# An antibody Fv against dihydroorotate dehydrogenase, change by change

The starting design was an antibody Fv modelled against a Gammaproteobacteria sequence annotated as dihydroorotate dehydrogenase. Every structure and shift in binding described here was computed, not measured.

Target: MELSVTTTMQIILCNCPDEQIAEQIARQLLSMQQAACINILPGVRSIYRWQGQIETSVEVAMLIKAPVAQFDAISQTICRLHPYTVPEIIAVPVTQGFLPYLHWVNEECLPNE

Starting design: VH: QVQLQESGPGLVKPSETLSLTCTVSGFSISYIGFHWVRQAPGKGLEWLGVIFYNGNTQYNTPFTSRLTISVDTSKNQFSLKLSSVTAADTAVYYCARLVKEDGDHWGQGTLVTVSS VL: EIVLTQSPDFQSVTPKEKVTITCRASQSVDGFLHWYQQKPDQSPKLLIKHTNKLHSGIPSRFSGSGSGTDFTLTINSLEAEDAATYYCQQTTADTDTFGQGTKLEIK

Backbone model:
């Protein structure tokens, strides 16, 4: 039985301090063809430990739809642009998807498109 | 209390390689990007390049053939090498960590003179 | 390469006046436009980040605005200590560039 890789897509999660920063980063990722679509979700309450203290903040989440191969490029772009010293950049693999949508994501991130 | 300090020779002969090191204290350099910026006497700021946590670099276009930025995480240092220097490369060189929520951190700057 | 052109190159100013410095980008920078102050023999100092976000510890007389390709730094009531050279910087994902600088001197 041949194992096939049915998806080359991931969703990268990254939180931003506000919608302005999230939109600015999203536009750069799209213009560089590193991602095909970014959902911006306001109203995230984050609770975390930082430098020995428990912190609470209100953030905006980005859901970045991109080919798996783009993770390093996206991470570098986010690290360059993001106001946080250690931004949250984590990925969830897409295990199934509507094939025309998956193809669209891959096509949008090709360098000669 | 993040501190950056440039070090290296203040005088370099034409056609040789300018070599500088930035020592970072109060923060691990394995997290995010660090920059080199220079300023010729009486002139404006010129961005040279950045090195990221994974060792990847981006260089300002005029310098892509002459510039190397590298990192030594064990020493919490990153370095600049600029080859084939001329008098036009005389400048104050800064290492920096730019535009984060805690602001900027710049070294004091070190003057490098290119002279025979 | 994105070129940033500041205006004016130089301005002699009187304390308490409102001062406006402009920065024009050769293409959109998606709001990744920052402002720095540099006094003689000192490292640059961040004033405004991401177009309009005042950095912590910077006096409220400084403000930034703009969008697309046109950006402005405003000093609403100039103080003598504000005599310095001011630079805009763009940080799009490909490269950074700085404007050529605007020098403010006190009359």
């Amino acid at each position: 039985m041949e194992l096939s890789v049915t998806t080359t897509m991931q969703i990268i999660l990254c939180n931003c301090p506000d919608e302005q920063i999230a939109e600015q980063i999203a536009r750069q990722l799209l213009s560089m063809q590193q991602a095909a679509c970014i959902n911006i979700l306001p109203g995230v309450r984050s609770i975390y430990r930082w430098q020995g203290q428990i912190e609470t903040s209100v953030e905006v989440a980005m859901l970045i739809k991109a080919p798996v191969a783009q993770f390093d490029a996206i991470s570098q772009t986010i690290c360059r642009l993001h106001p946080y010293t250690v931004p949250e950049i984590i990925a969830v693999p897409v295990t199934q998807g509507f094939l025309p949508y998956l193809h669209w994501v891959n096509e949008e991130c090709l360098p000669n498109e | 209390q993040v501190q950056l300090q440039e070090s290296g020779p203040g005088l370099v002969k034409p056609s040789e390689t300018l070599s500088l090191t930035c020592t970072v204290s109060g923060f691990s350099i394995s997290y995010i990007g660090f920059h080199w910026v220079r300023q010729a006497p009486g002139k404006g700021l010129e961005w040279l390049g950045v090195i990221f946590y994974n060792g990847n670099t981006q260089y300002n276009t005029p310098f892509t053939s002459r510039l190397t930025i590298s990192v030594d995480t064990s020493k919490n240092q990153f370095s600049l090498k600029l080859s084939s220097v001329t008098a036009a490369d005389t400048a104050v060189y800064y290492c920096a960590r730019l535009v984060k929520e805690d602001g900027d951190h710049w070294g004091q700057g070190t003057l490098v003179t290119v002279s025979s | 390469e994105i070129v940033l052109t500041q205006s004016p190159d130089f301005q002699s100013v009187t304390p308490k006046e409102k001062v406006t410095i402009t920065c024009r980008a050769s293409q959109s920078v998606d709001g990744f436009l920052h402002w720095y102050q540099q006094k003689p023999d000192q490292s640059p100092k961040l004033l405004i980040k991401h177009t309009n976000k005042l950095h912590s510890g910077i006096p409220s007389r400084f403000s930034g605005s703009g969008s697309g390709t046109d950006f402005t730094l405003t000093i609403n009531s100039l103080e003598a200590e504000d005599a310095a050279t001011y630079y805009c910087q763009q940080t799009t994902a490909d490269t950074d560039t700085f404007g050529q600088g605007t020098k403010l001197e006190i009359k």

HC and LC mark the binder's heavy and light chains, each numbered sequentially; residues without a chain label belong to the target.

The light chain lay across the target's helices. LC F32 rested against Q24, I25, Q28 and L81, while LC K53 and LC D96 formed salt bridges with D18 and R80, respectively. The heavy chain covered Q76, R80 and the following loop, where HC K100 and HC E101 hydrogen-bonded to the target's backbone. Each variant was made from, and compared with, the best design so far, called the reference.

1. The predicted affinity of HC D102->N/LC A93->S was far lower than that of the starting design, which remained the reference. LC A93 had nestled against M32 and T77, its backbone hydrogen-bonding to Q28 and R80, whereas HC D102 had made no consistent contact. The variant could not be placed reliably on the target, so contacts could not show which change was responsible.

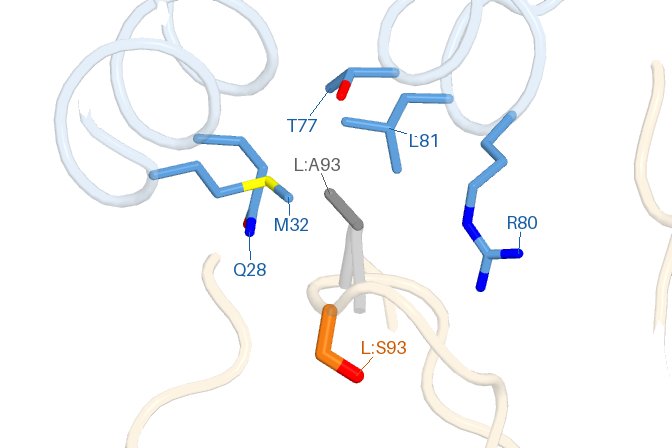
LC A93->S beside Q28, M32, T77 and R80, with the old side chain gray, the new one orange and target residues blue. Throughout, dashed lines are the polar contacts of just the one model drawn; the description keeps to bonds found in a majority of the models.

2. The model suggested that HC Y31->H/HC V50->I left affinity about where it was, and the reference stood. HC Y31 had leaned on V86, while the smaller histidine only grazed T85 and V86. HC position 50 just reached R80 with either side chain. The tyrosine's contact therefore seemed to contribute little.

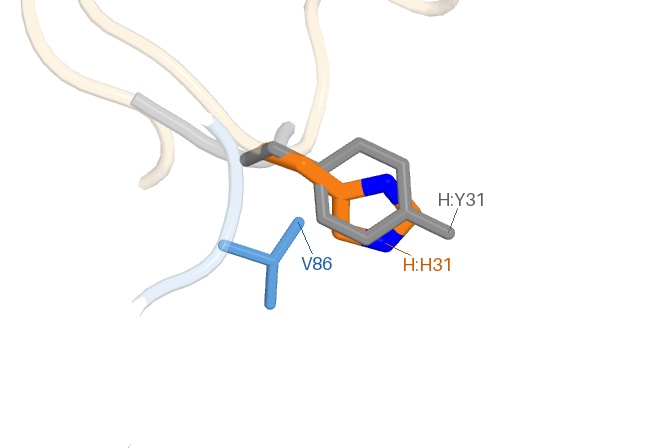
HC Y31->H beside target V86.

3. With LC F32->M/LC T92->Q applied, predicted binding was greatly reduced, and both changes were dropped. The phenylalanine had covered Q24, I25, Q28 and L81; the threonine had touched Q28 and bonded to R80 through its backbone. Two flexible side chains may have fitted this surface poorly, but no dependable structure emerged to confirm that.

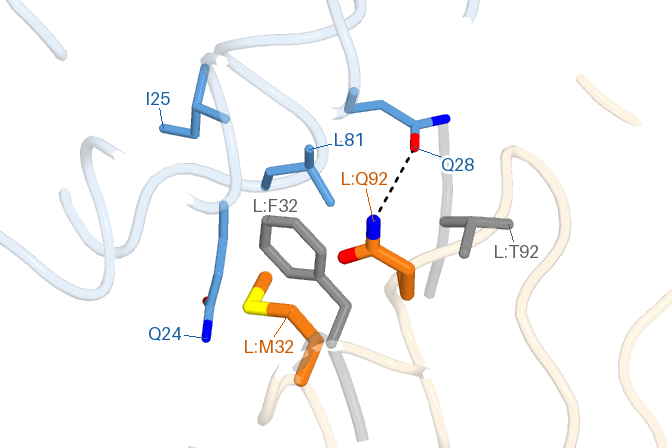
LC F32->M/LC T92->Q with target Q24, I25, Q28 and L81.

4. Variant HC Y53->F/LC T91->V behaved as an improved binder in the model and became the reference. LC T91 had only brushed R80 and L81, but valine settled against L81. Exchanging a hydroxyl for a methyl plausibly suited that nonpolar neighbour. HC F53 gave up the tyrosine's faint contact with S75 and C79. Elsewhere, HC N56 closed against Q76, LC D94 met M32 and the LC D30 backbone bonded to Q24, while light-chain bonds to Q20 disappeared. Neither change could be credited alone.

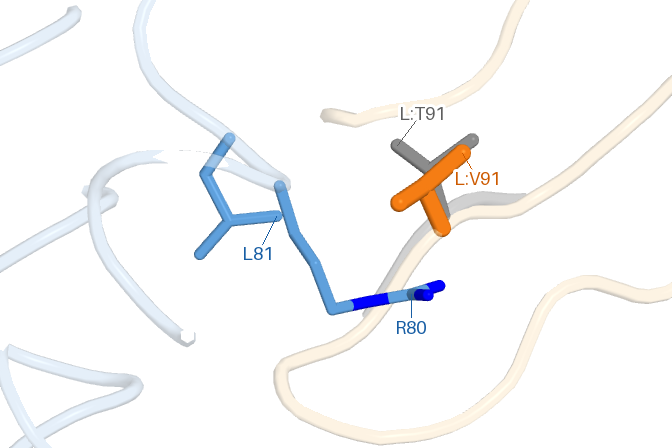
LC T91->V beside target R80 and L81.

5. When HC F53->Y/LC T95->S was introduced, computed binding was essentially unchanged, so the reference was retained. The restored tyrosine again skimmed S75 and C79. LC position 95 bonded to R80 through its backbone, which serine could do as well as threonine. The tie hinted that LC V91 had mattered more than HC F53 in the previous gain.

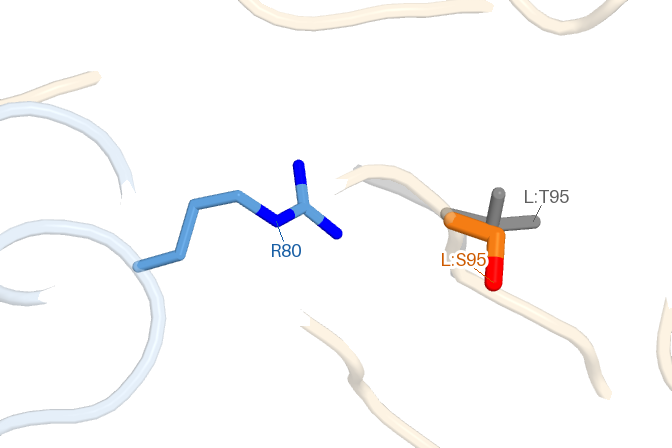
LC T95->S beside target R80.

6. Against the reference, LC F32->W/LC T95->W lost on predicted affinity and was set aside. LC W32 still met Q24, I25 and L81 and added a hydrogen bond to the L81 backbone, but no longer lay against Q28. LC W95 kept the backbone bond to R80. LC D30 lost its bond to Q28 and LC V91 its fit against L81, suggesting that one or both bulky rings disturbed their neighbours.

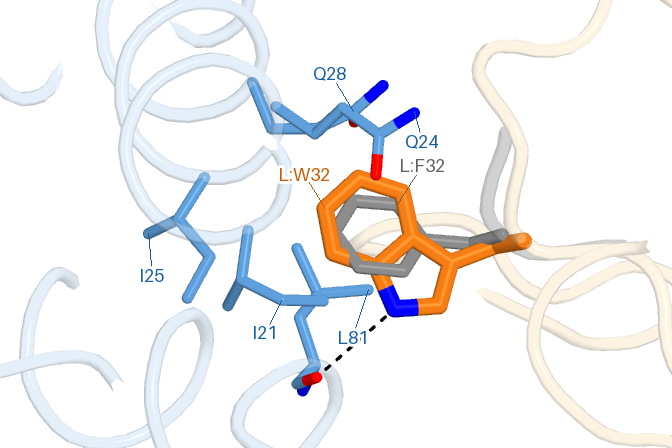
LC F32->W among target I21, Q24, I25, Q28 and L81.

7. Seemingly, the modelled affinity of LC D30->N/LC A93->R matched that of the reference, which stayed in place. Asparagine kept the hydrogen bond to Q28 but exchanged contacts with Q24 for one with R27. Arginine preserved alanine's backbone bond to R80 while losing Q28, M32 and T77. New light-chain bonds to Q20 and Q24 may have compensated.

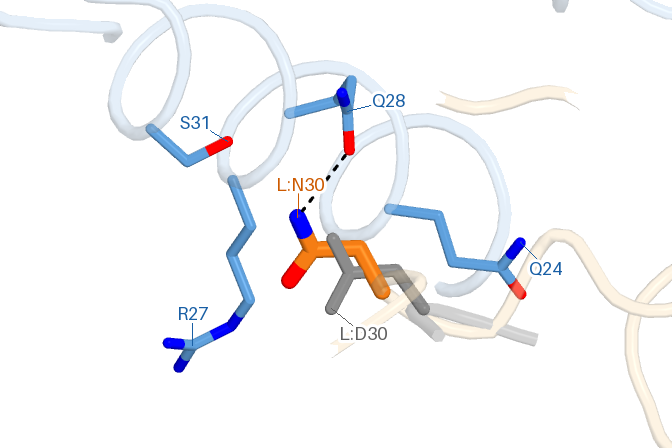
LC D30->N near target Q24, R27, Q28 and S31.

8. The model suggested that HC Y31->F/HC K100->G left affinity far lower than before, and the pair was discarded. HC K100 had hydrogen-bonded to the backbone of C79 and H82 and lain along P83; glycine scarcely reached P83. Backbone carbonyls exposed at the end of a helix welcome a positive side chain, so removing lysine was the likelier cause. HC F31 traded V86 for glancing contacts with C79 and T85, but loosening the V86 contact had been tolerated in variant 2.

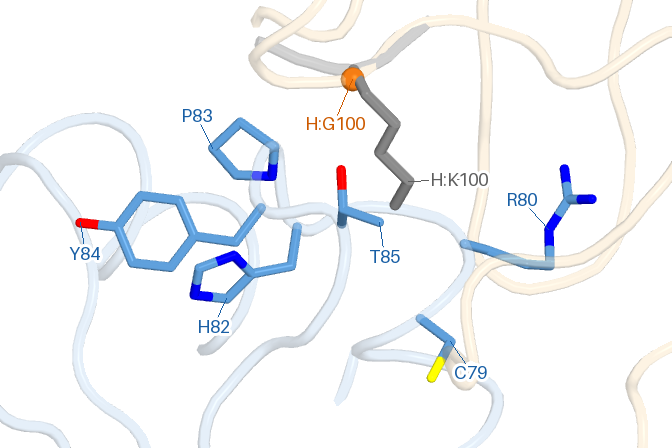
HC K100->G beside the target stretch from C79 to T85.

9. With HC K100->R/LC F32->V applied, binding was predicted to be maintained, and the reference did not change. Arginine reproduced lysine's bonds to the C79 and H82 backbone, resting on T85 instead of P83. This supported the idea that the site favored a positive hydrogen-bond donor. LC V32 held Q24 and L81 but not I25 or Q28, while LC H50 gained bonds to Q20 and L81.

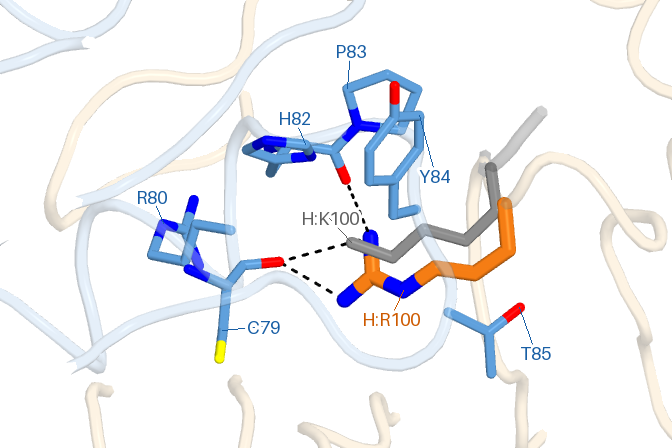
HC K100->R with target C79, H82, P83 and T85.

10. Variant HC E101->Y/LC T95->F behaved as a compromised binder in the prediction and was not kept. HC Y101 retained the backbone bond to P83 and the contact with Y84, and also pressed against P17 and P83. LC F95 still bonded to R80. These contacts did not explain the loss, although variant 6 had also carried an aromatic ring at LC position 95.

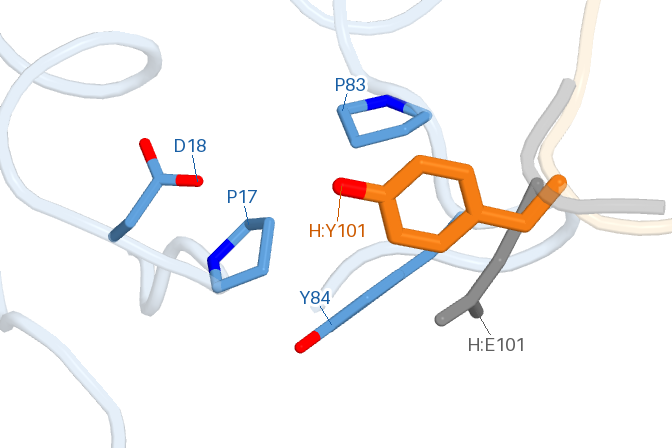
HC E101->Y near target P17, D18, P83 and Y84.

11. When LC G31->Q/LC F32->S was introduced, modelled binding was weakened, so the reference held. LC G31 had lightly touched Q24, and glutamine now reached Q20. Serine, however, kept only marginal contact with Q24 and L81, and LC D30 lost its bonds to Q24 and Q28. A small polar side chain probably left the patch around L81 poorly covered.

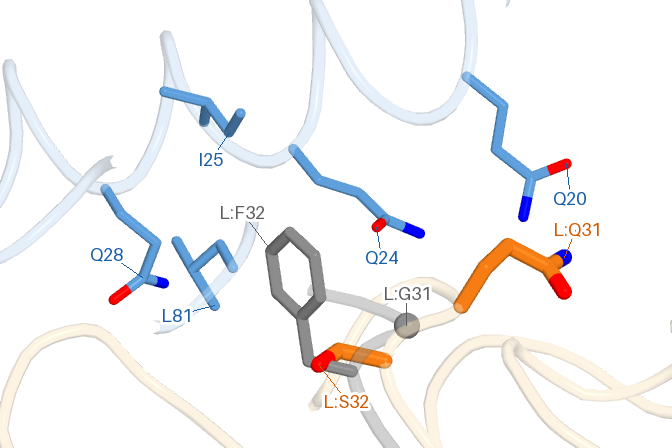
LC G31->Q/LC F32->S with target Q20, Q24, I25, Q28 and L81.

12. Against the reference, HC V50->I/HC F53->I tied on predicted affinity and was not adopted. HC position 50 remained at the fringe of R80, and HC position 53 had no lasting contact before or after. Although LC F32 slipped off Q28, the result was what one might expect from nonpolar exchanges at the interface's edge.

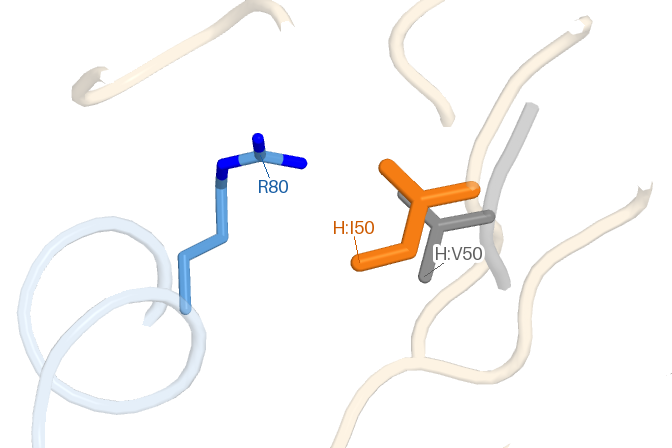
HC V50->I beside target R80.

13. The computed affinity of HC F53->L/HC N56->P/LC D94->Y was lower than that of the reference, and the changes were rejected. HC L53 stayed clear of the target, and LC Y94 lay against M32 as aspartate had. HC P56 still touched Q76, but a backbone hydrogen bond replaced the one from asparagine's side chain. Proline may have constrained the loop, though the contacts identified no clear cause.

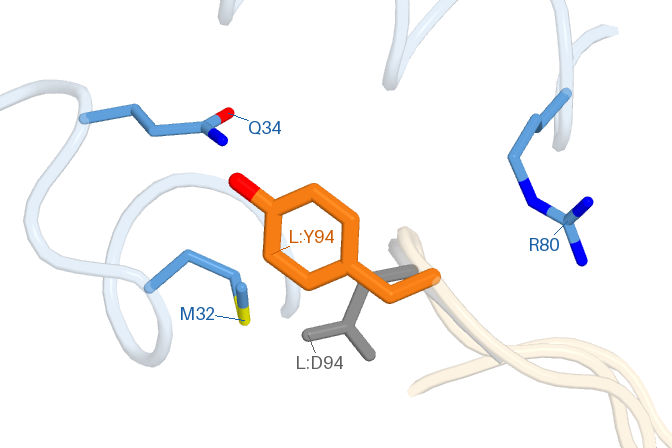
LC D94->Y near target M32, Q34 and R80.

14. The model suggested that LC F32->I/LC T95->S left affinity higher than before, making this the new reference. Isoleucine kept Q24 and L81 while releasing I25 and Q28, and serine preserved the backbone bond to R80. LC D30 lost its earlier bonds to Q24 and Q28, but its backbone and that of LC V29 now bonded to Q28, and the LC H50 backbone to Q20. A compact nonpolar side chain may have let the loop reseat while still covering L81. Serine had already appeared in a tie, which pointed toward isoleucine without isolating it.

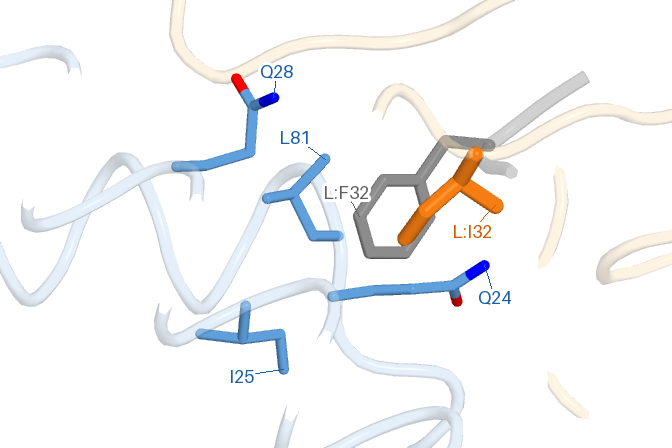
LC F32->I among target Q24, I25, Q28 and L81.

15. With HC G33->L/HC L98->G/LC S95->T applied, predicted binding was enhanced, and all three changes were carried forward. HC G33 had made no stable contact, whereas leucine lay against C79 and R80, plausibly filling unused space. HC position 98 engaged the target in neither form; glycine there may have made room for the new leucine, but the changes were not tested separately. LC T95 kept the backbone bond to R80, while HC N56 sat less snugly against Q76.

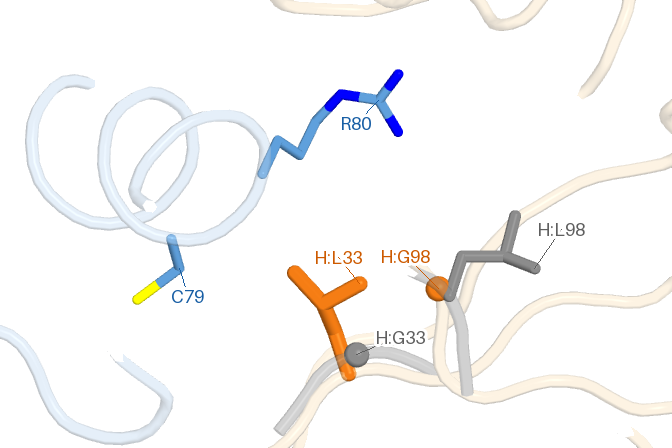
HC G33->L/HC L98->G beside target C79 and R80.

Variant 15 was the best design overall, predicted to bind far better than the start and with a confidently modelled interface. Its net changes were HC G33->L/HC Y53->F/HC L98->G/LC F32->I/LC T91->V.

Final design: VH: QVQLQESGPGLVKPSETLSLTCTVSGFSISYILFHWVRQAPGKGLEWLGVIFFNGNTQYNTPFTSRLTISVDTSKNQFSLKLSSVTAADTAVYYCARGVKEDGDHWGQGTLVTVSS VL: EIVLTQSPDFQSVTPKEKVTITCRASQSVDGILHWYQQKPDQSPKLLIKHTNKLHSGIPSRFSGSGSGTDFTLTINSLEAEDAATYYCQQVTADTDTFGQGTKLEIK

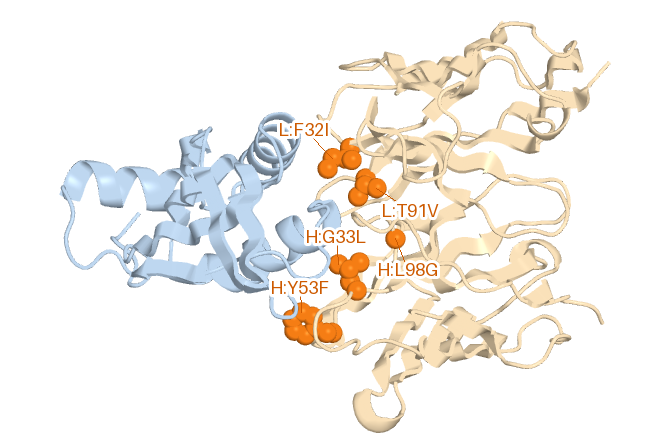
The whole final complex, with the target pale blue, the binder pale orange and side chains that differ from the start as orange spheres.

The predictions favored a binder built around the target's C79 to P83 stretch. They preferred a long, positive donor, lysine or arginine, at HC position 100 to meet the C79 and H82 backbone. Nearby they favored aliphatic side chains: LC I32 and LC V91 against L81, and HC L33, accompanied by HC G98, against C79 and R80. Around this core sat the salt bridges from LC D96 to R80 and LC K53 to D18, neither of which was varied, and backbone hydrogen bonds to Q28, R80 and P83. Threonine or serine served at LC position 95, and HC positions 50 and 53 appeared tolerant.

The predictions argued against stripping the side chain from HC position 100, placing tryptophan, serine or methionine at LC position 32, or putting aromatic rings at LC position 95. Because changes always came in groups, these preferences remained inferences. Added contact alone did not ensure better predicted binding; the gains came when moderately sized nonpolar side chains fitted around C79, R80 and L81 with the backbone bonds to that region largely intact.